Side-chain swaps in a minibinder for a nicotinamidase-related amidase

The starting design is a 64-residue minibinder that rests its second and third helices against a nicotinamidase-related amidase from Actinomycetes. Every structure and binding outcome here is computed, and none comes from an experiment.

Target sequence: MTHTDRVGTTTLLEIDWQNWIADIGHDRSAADRAREVRHAARVRGWPVVCTRYLSRDPADQPRFDPDSPAASFLTGLGPEPGDPVVTKHDRDIFDVPETASVLARLGTDRLVLTGVMTDHGVALAARAAAARGLAVTVVADACAATSAGAHDDTLAGLRAAGAQVLGTAELVSR

Starting binder: MTKDEALELFAEFHEEVFYGEESDVTMSDAFDAIKEILSFEDEMTEEELETFEEKKQRFIDYFL

Structure prediction before any mutation:
């Protein structure tokens, strides 16, 4: 358990809020919830870290080009000045060494997750963070998955593995 | 493009990627097709939705 004497040890990690991924998620309203979570994070002084996925394959346009509209962050879910951005080319953001370095520099003891997709990048990040000793919170309605079934099944598995799973309303009321 | 045309194209991509000898269908091709079909979601029958969701899951698991 993280001791309550340290301020700012919770980091909001926003997984891949890019147009092309969000467009195919099961719940298009999850982005609105993620914006609410981000607002709460700012009010509380939680650092916000954005991840993004880019294809390594030049033939895979537009998902190769960071400046393409498809690869761009959704409005209100991109980095603001000072927000770290970690780029990944594979599923698990924690396979990128920069991720651990950024979180360590921020003094992170608890990771709060929003993003897409629940059943892929979000789940992998949650499990990897827990394996590194971070307390993990997944904000269920601020994540979207391949399907509603995959979303629910994945969250049940993460909760069984020890992650806190809660909704945006509960998070923001705390 | 019509709903039926979008569903037919997506089925062709699925055949090429999973049952063809060689495929030049990219992640972008597959995901753009998924997005196109989602624009018709309210017009789809229960059977069309079920089939689409199965193929969507398979593509996302394969590429992502």
């Amino acid at each position: 358990m993280t001791h309550t004497d340290r301020v700012g040890t919770t980091t909001l990690l926003e997984i891949d809020w890019q147009n092309w991924i969000a467009d195919i998620g099961h719940d298009r309203s999850a982005a609105d919830r993620a914006r609410e979570v981000r607002h709460a994070a700012r009010v509380r002084g939680w650092p916000v870290v954005c991840t993004r996925y880019l294809s390594r394959d030049p033939a895979d346009q537009p998902r190769f080009d960071p400046d393409s509209p498809a690869a761009s962050f959704l409005t209100g879910l991109g980095p603001e000045p000072g927000d770290p951005v970690v780029t990944k080319h594979d599923r698990d953001i924690f396979d990128v060494p920069e991720t651990a370095s950024v979180l360590a520099r921020l003094g992170t003891d608890r990771l709060v997750l929003t993003g897409v997709m629940t059943d892929h990048g979000v789940a992998l990040a949650a499990r990897a963070a827990a394996a590194r000793g971070l307390a993990v919170t997944v904000v269920a309605d601020a994540c979207a998955a391949t399907s509603a079934g995959a979303h629910d099944d994945t969250l049940a598995g993460l909760r069984a593995a020890g992650a806190q799973v809660l909704g945006t309303a509960e998070l923001v009321s705390r | 493009m019509t709903k039926d045309e979008a569903l037919e194209l997506f089925a062709e991509f699925h055949e090429e990627v999973f049952y063809g000898e060689e495929s030049d269908v990219t992640m972008s091709d597959a995901f753009d097709a998924i997005k196109e079909i989602l624009s018709f979601e309210d017009e789809m029958t229960e059977e069309e939705l079920e089939t689409f969701e199965e193929k969507k899951q398979r593509f996302i698991d394969y590429f992502l």

On the binder's helix 2, M27, F31, I34 and L38 cover a hydrophobic patch formed by target W20, I24 and Y53. Binder S28 hydrogen bonds to target D60, Q61 and R63, while binder D32 and K35 form salt bridges with target R63 and D23, respectively. On helix 3, K56 hydrogen bonds to the backbone of target I24 and T146, and I60 nestles against both residues and target M117. Near the binder's end, D61 and L64 hydrogen bond through their backbones to target R91. This design is the first baseline, the running best from which each candidate is made.

1. The first candidate pairs L38M on helix 2 with I60E on helix 3, and predicted binding is about the same. Methionine takes over leucine's contact with target I24. The glutamate leaves target M117 and hydrogen bonds to T146, but sits near the like-charged D119, so gains and costs may cancel. The baseline stays.

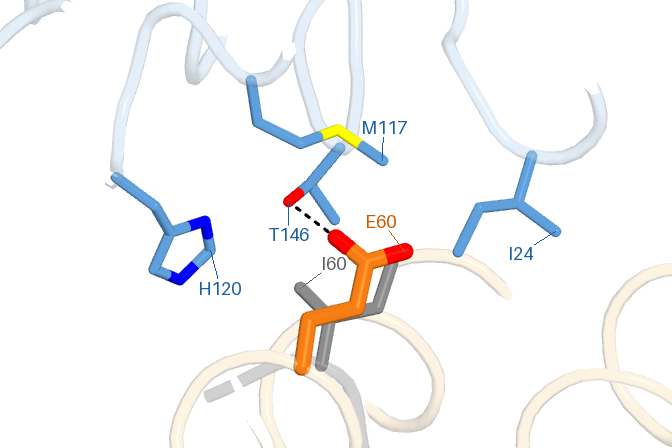
I60E is shown beside target I24, M117, H120 and T146, with the old side chain gray, the new one orange and target residues blue. In every panel, a dashed line is a polar contact in that particular model; only those that persist from model to model count as bonds in the text.

2. With F31D and D32E on helix 2, predicted binding is far weaker, and no reliable pose emerges. In the baseline, F31 lies against target W20 and I24, and D32 pairs with target R63. Putting a charge on that hydrophobic patch seems more costly than lengthening an existing acid, though the swaps are not tested separately. Neither is kept.

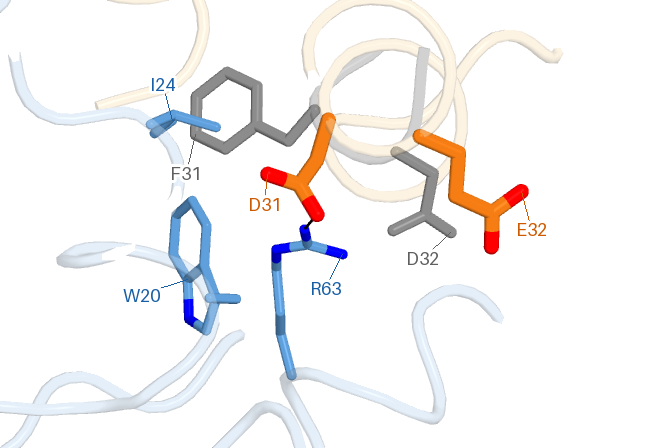
F31D and D32E appear with target W20, I24 and R63.

3. Combining S28T on helix 2 with L64V at the binder's tail makes predicted binding much weaker. Threonine keeps the hydrogen bond to target R63 but loses serine's bonds to D60 and Q61, and binder D32 loses its salt bridge. Valine retains the backbone bond to target R91 and touches W20. This candidate alone cannot show which swap is responsible, and both are dropped.

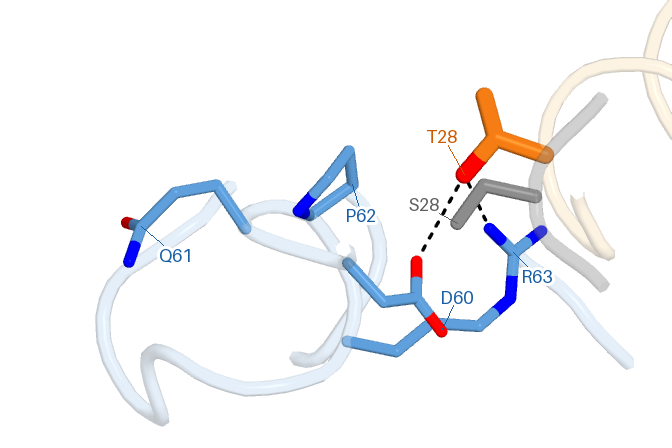
S28T is drawn among target D60, Q61, P62 and R63.

4. Next come L38E on helix 2 and K56R on helix 3, and predicted binding is far weaker. The binder has no dependable placement, leaving only the old contacts as clues. Glutamate puts a charge where leucine met target I24, while arginine's broad tip may not reproduce lysine's bonds to the target backbone. The baseline holds.

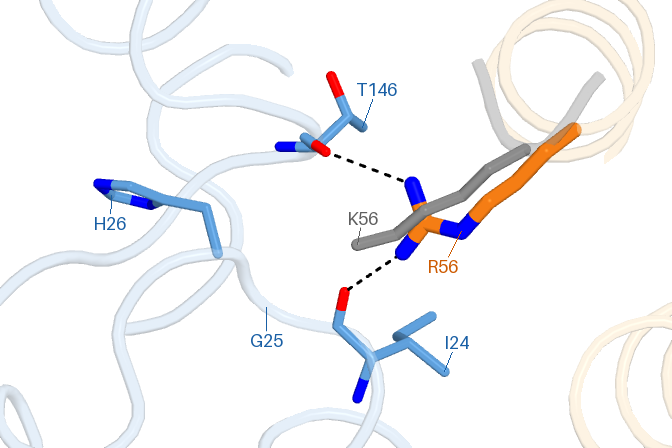
K56R is shown near target I24, G25, H26 and T146.

5. F13Y on helix 1, together with S28T, leaves predicted binding essentially unchanged. Neither residue at position 13 touches the target consistently. Threonine again loses the bonds to target D60 and Q61, while binder L38 and E41 pick up contacts with target R28. This suggests that L64V is the costly swap in candidate 3, unless something here compensates for threonine. Neither swap carries forward.

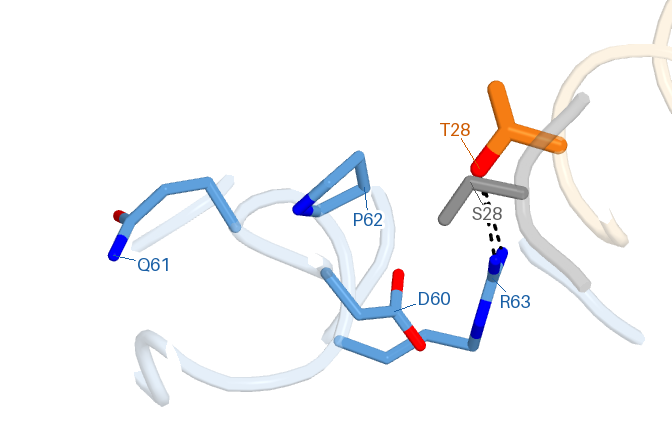
S28T appears alongside target D60, Q61, P62 and R63.

6. Swapping in F31M and I34T on helix 2 gives stronger predicted binding. Methionine stays against target W20 but gives up I24, which position 34 still touches. Nearby, binder M27 gains contacts with target D60 and R63, including a backbone hydrogen bond to D60. A flexible chain in place of a rigid ring may let this end of the helix settle better. Both swaps enter the baseline.

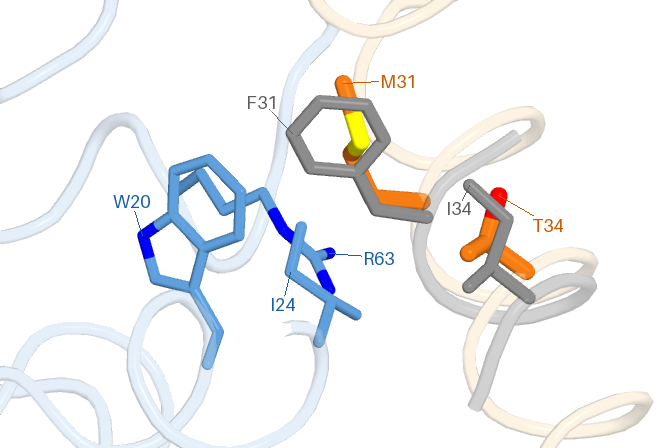
F31M and I34T are drawn with target W20, I24 and R63.

7. For K56L on helix 3 and L64F at the tail, predicted binding is much weaker, with no trustworthy pose. Leucine's side chain cannot supply lysine's hydrogen bonds to the backbone of target I24 and T146. Phenylalanine may also be too bulky where the baseline's L64 now rests on target W20. Both are discarded.

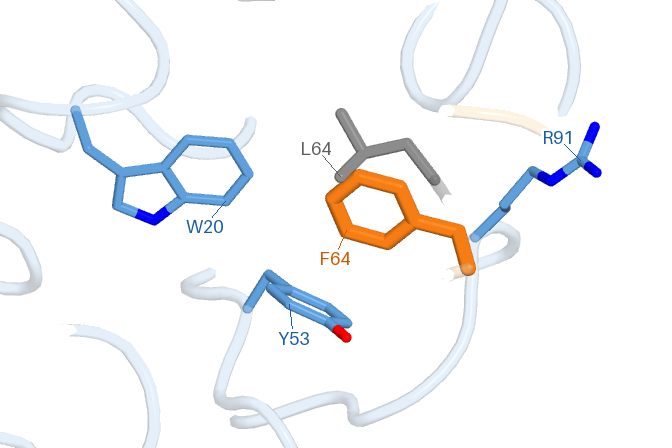
L64F is shown with target W20, Y53 and R91.

8. K35E on helix 2 and L64D at the tail make predicted binding far weaker. The pose is uncertain, but the old contacts suggest why. Reversing the charge at position 35 would turn a salt bridge with target D23 into repulsion, and aspartate is a poor substitute for leucine against target W20. The baseline stands.

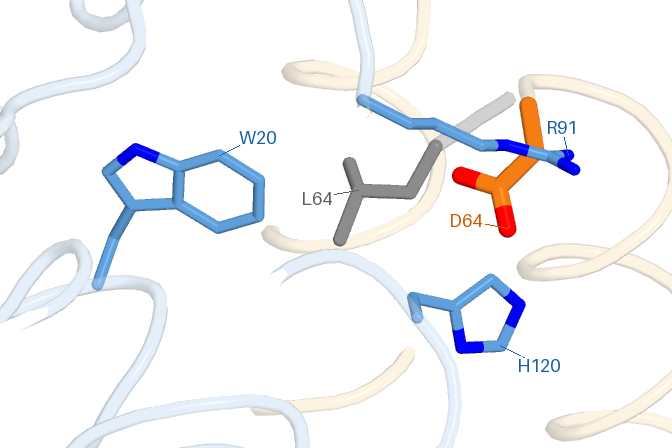
L64D is overlaid on the baseline's pose, near target W20, R91 and H120.

9. When helix 2 takes S28N and E41A, predicted binding is weaker. Asparagine still hydrogen bonds to target D60, Q61 and R63, but the binder's backbone at positions 27 and 28 no longer bonds to D60, and M27 leaves target W20. Alanine also removes the salt bridge that the baseline's E41 makes with target R28. Either change could matter, and neither is kept.

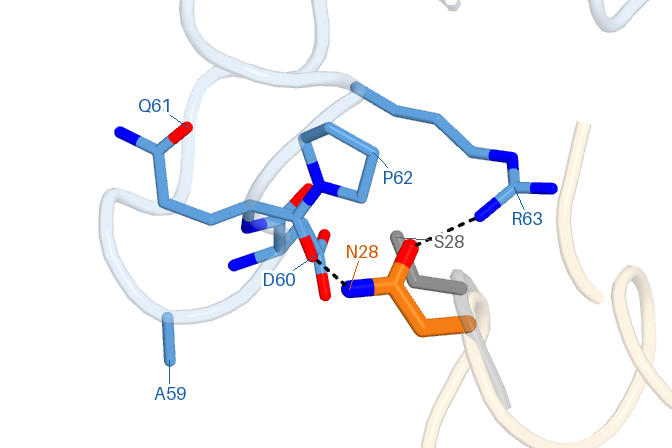
S28N sits among target A59, D60, Q61, P62 and R63.

10. T34I restores the original residue on helix 2 while F59L alters helix 3, and predicted binding is stronger. Position 34 touches target I24 before and after, and position 59 makes no lasting target contact, so the contacts do not explain the gain. Isoleucine may better match its hydrophobic partner, or leucine may help the binder's own packing. This becomes the baseline.

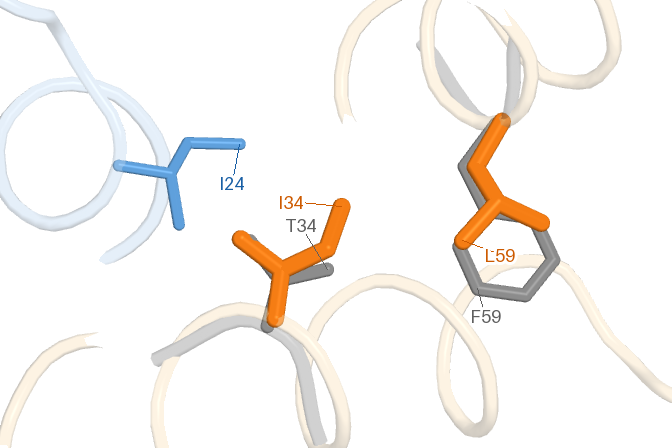
T34I and F59L are shown with target I24.

11. T26I, in the loop before helix 2, and D61N on helix 3 leave predicted binding about level. Isoleucine keeps the contact with target A59 and adds D60. Asparagine preserves the hydrogen bonds to target R91 and H120 while removing a negative charge near D119. Lost packing elsewhere, including binder M27 against target Y53, may offset these apparent benefits. The baseline is unchanged.

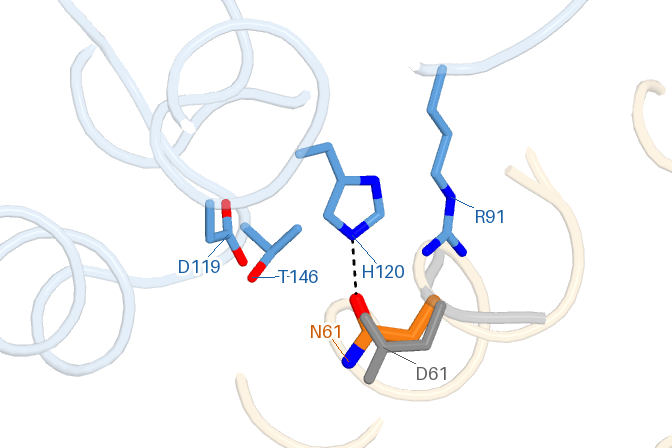
D61N appears with target R91, D119, H120 and T146.

12. With M31L and I34W on helix 2, predicted binding becomes much weaker, and the binder cannot be placed with confidence. In the baseline these positions meet target W20 and I24. Both replacements are hydrophobic, so shape is the likelier problem: tryptophan may crowd I24, or branched leucine may fit less well than methionine. Both are dropped.

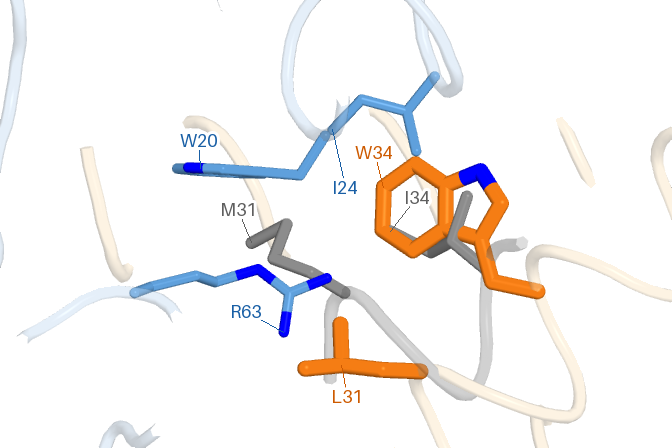
M31L and I34W are overlaid on the baseline's pose, with target W20, I24 and R63.

13. This candidate carries S28R and M31E on helix 2, and its predicted binding is far weaker. There is no reliable pose to inspect. Arginine probably struggles to fit where serine tucks against target D60 and the positively charged R63, while glutamate brings a charge to target W20, echoing F31D. Neither swap is retained.

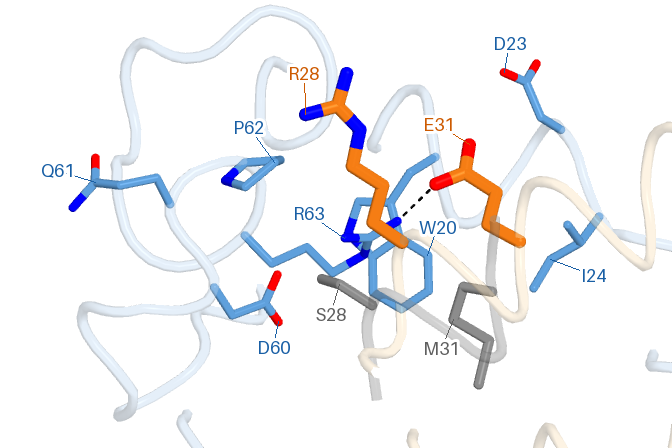
S28R and M31E are drawn with target residues including W20, I24, D60 and R63.

14. Pairing K56R on helix 3 with L64A at the tail gives much weaker predicted binding and no settled pose. Alanine is probably too short to reach target W20 and Y53 as the baseline's leucine does. Arginine may disturb the bonds to the backbone of target I24 and T146, though here, as in candidate 4, its effect is not isolated. The baseline remains.

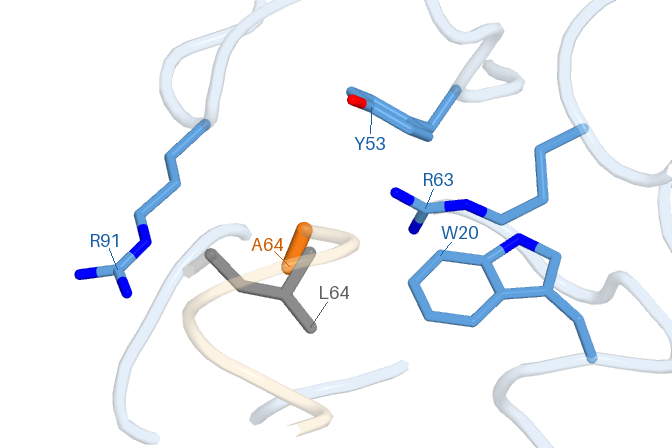
L64A is shown beside target W20, Y53, R63 and R91.

15. After F10L on helix 1 and I60V on helix 3, predicted binding is stronger. Position 10 has no persistent target contact either way. Valine keeps target T146 but gives up isoleucine's contacts with M117 and H120, so added contact cannot explain the result. A smaller side chain may sit more comfortably here, or F10L may act through the fold. Both join the baseline.

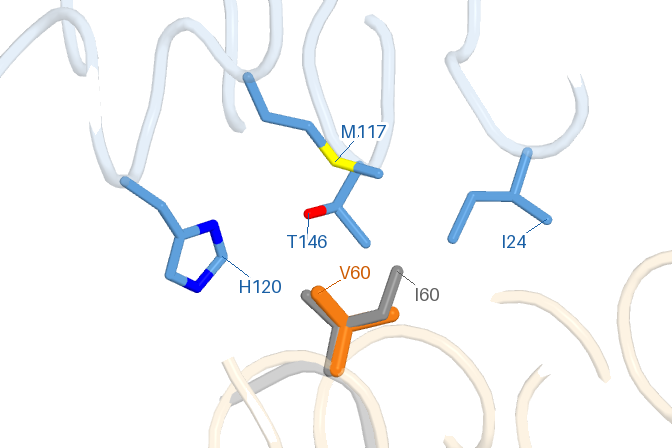
I60V appears among target I24, M117, H120 and T146.

16. L9K on helix 1 accompanies the reversal V60I, and predicted binding is weaker. Position 9 makes no regular contact with the target. Isoleucine adds contacts with target I24 and M117, yet binder S28 loses its bond to the backbone of target Q61. This fits a preference for valine over isoleucine, although lysine could instead be unsettling the binder's fold. Neither is kept.

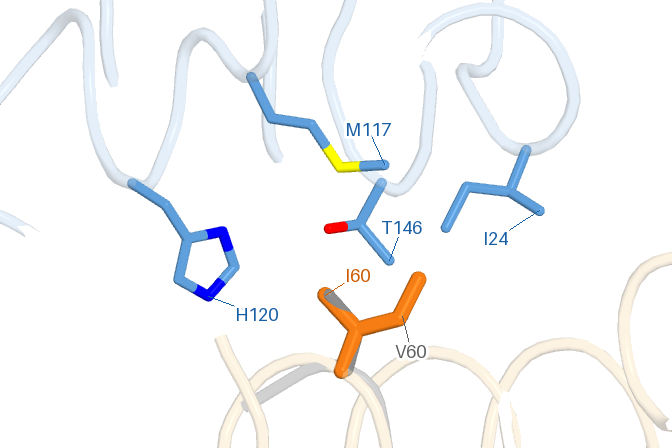
V60I appears among target I24, M117, H120 and T146.

The best design is candidate 15, which differs from the start by F10L, F31M, F59L and I60V. Its predicted binding is far stronger than the starting design's, and its interface is modelled with confidence.

Final binder: MTKDEALELLAEFHEEVFYGEESDVTMSDAMDAIKEILSFEDEMTEEELETFEEKKQRLVDYFL

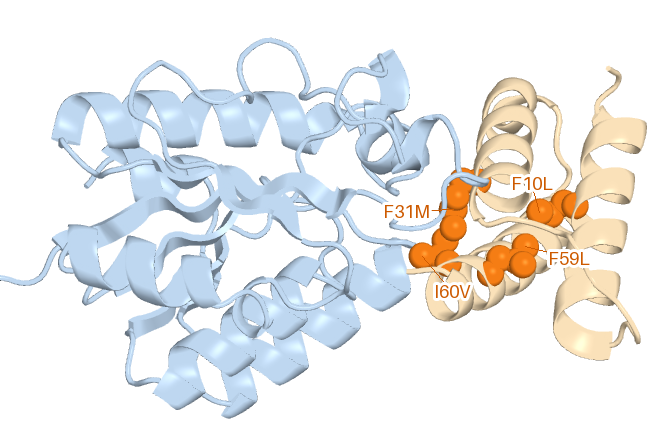
The whole final complex shows the target in pale blue and the binder in pale orange, with side chains that differ from the start as orange spheres.

Against this target, the predictions favor moderately sized hydrophobic side chains over W20, I24 and Y53. Binder M27, M31 and L64 gather around target W20, while I34 and L38 cover target I24 and a compact V60 meets target T146. Polar anchors surround this core: a small serine at binder position 28 for target D60, Q61 and R63, an acid at 32 for R63, a lysine at 35 for D23, and a lysine at 56 for the backbone of I24 and T146. At binder position 61, either aspartate or asparagine can hydrogen bond to target H120.

The predictions argue against acids at binder positions 31, 35, 38 and 64, large side chains at 28 and 34, and replacing K56 or L64. Because every candidate carries two swaps, these preferences are inferences from pairs. Together they favor keeping the polar anchors and tuning the size and shape of hydrophobic residues, since extra contacts alone do not ensure stronger predicted binding.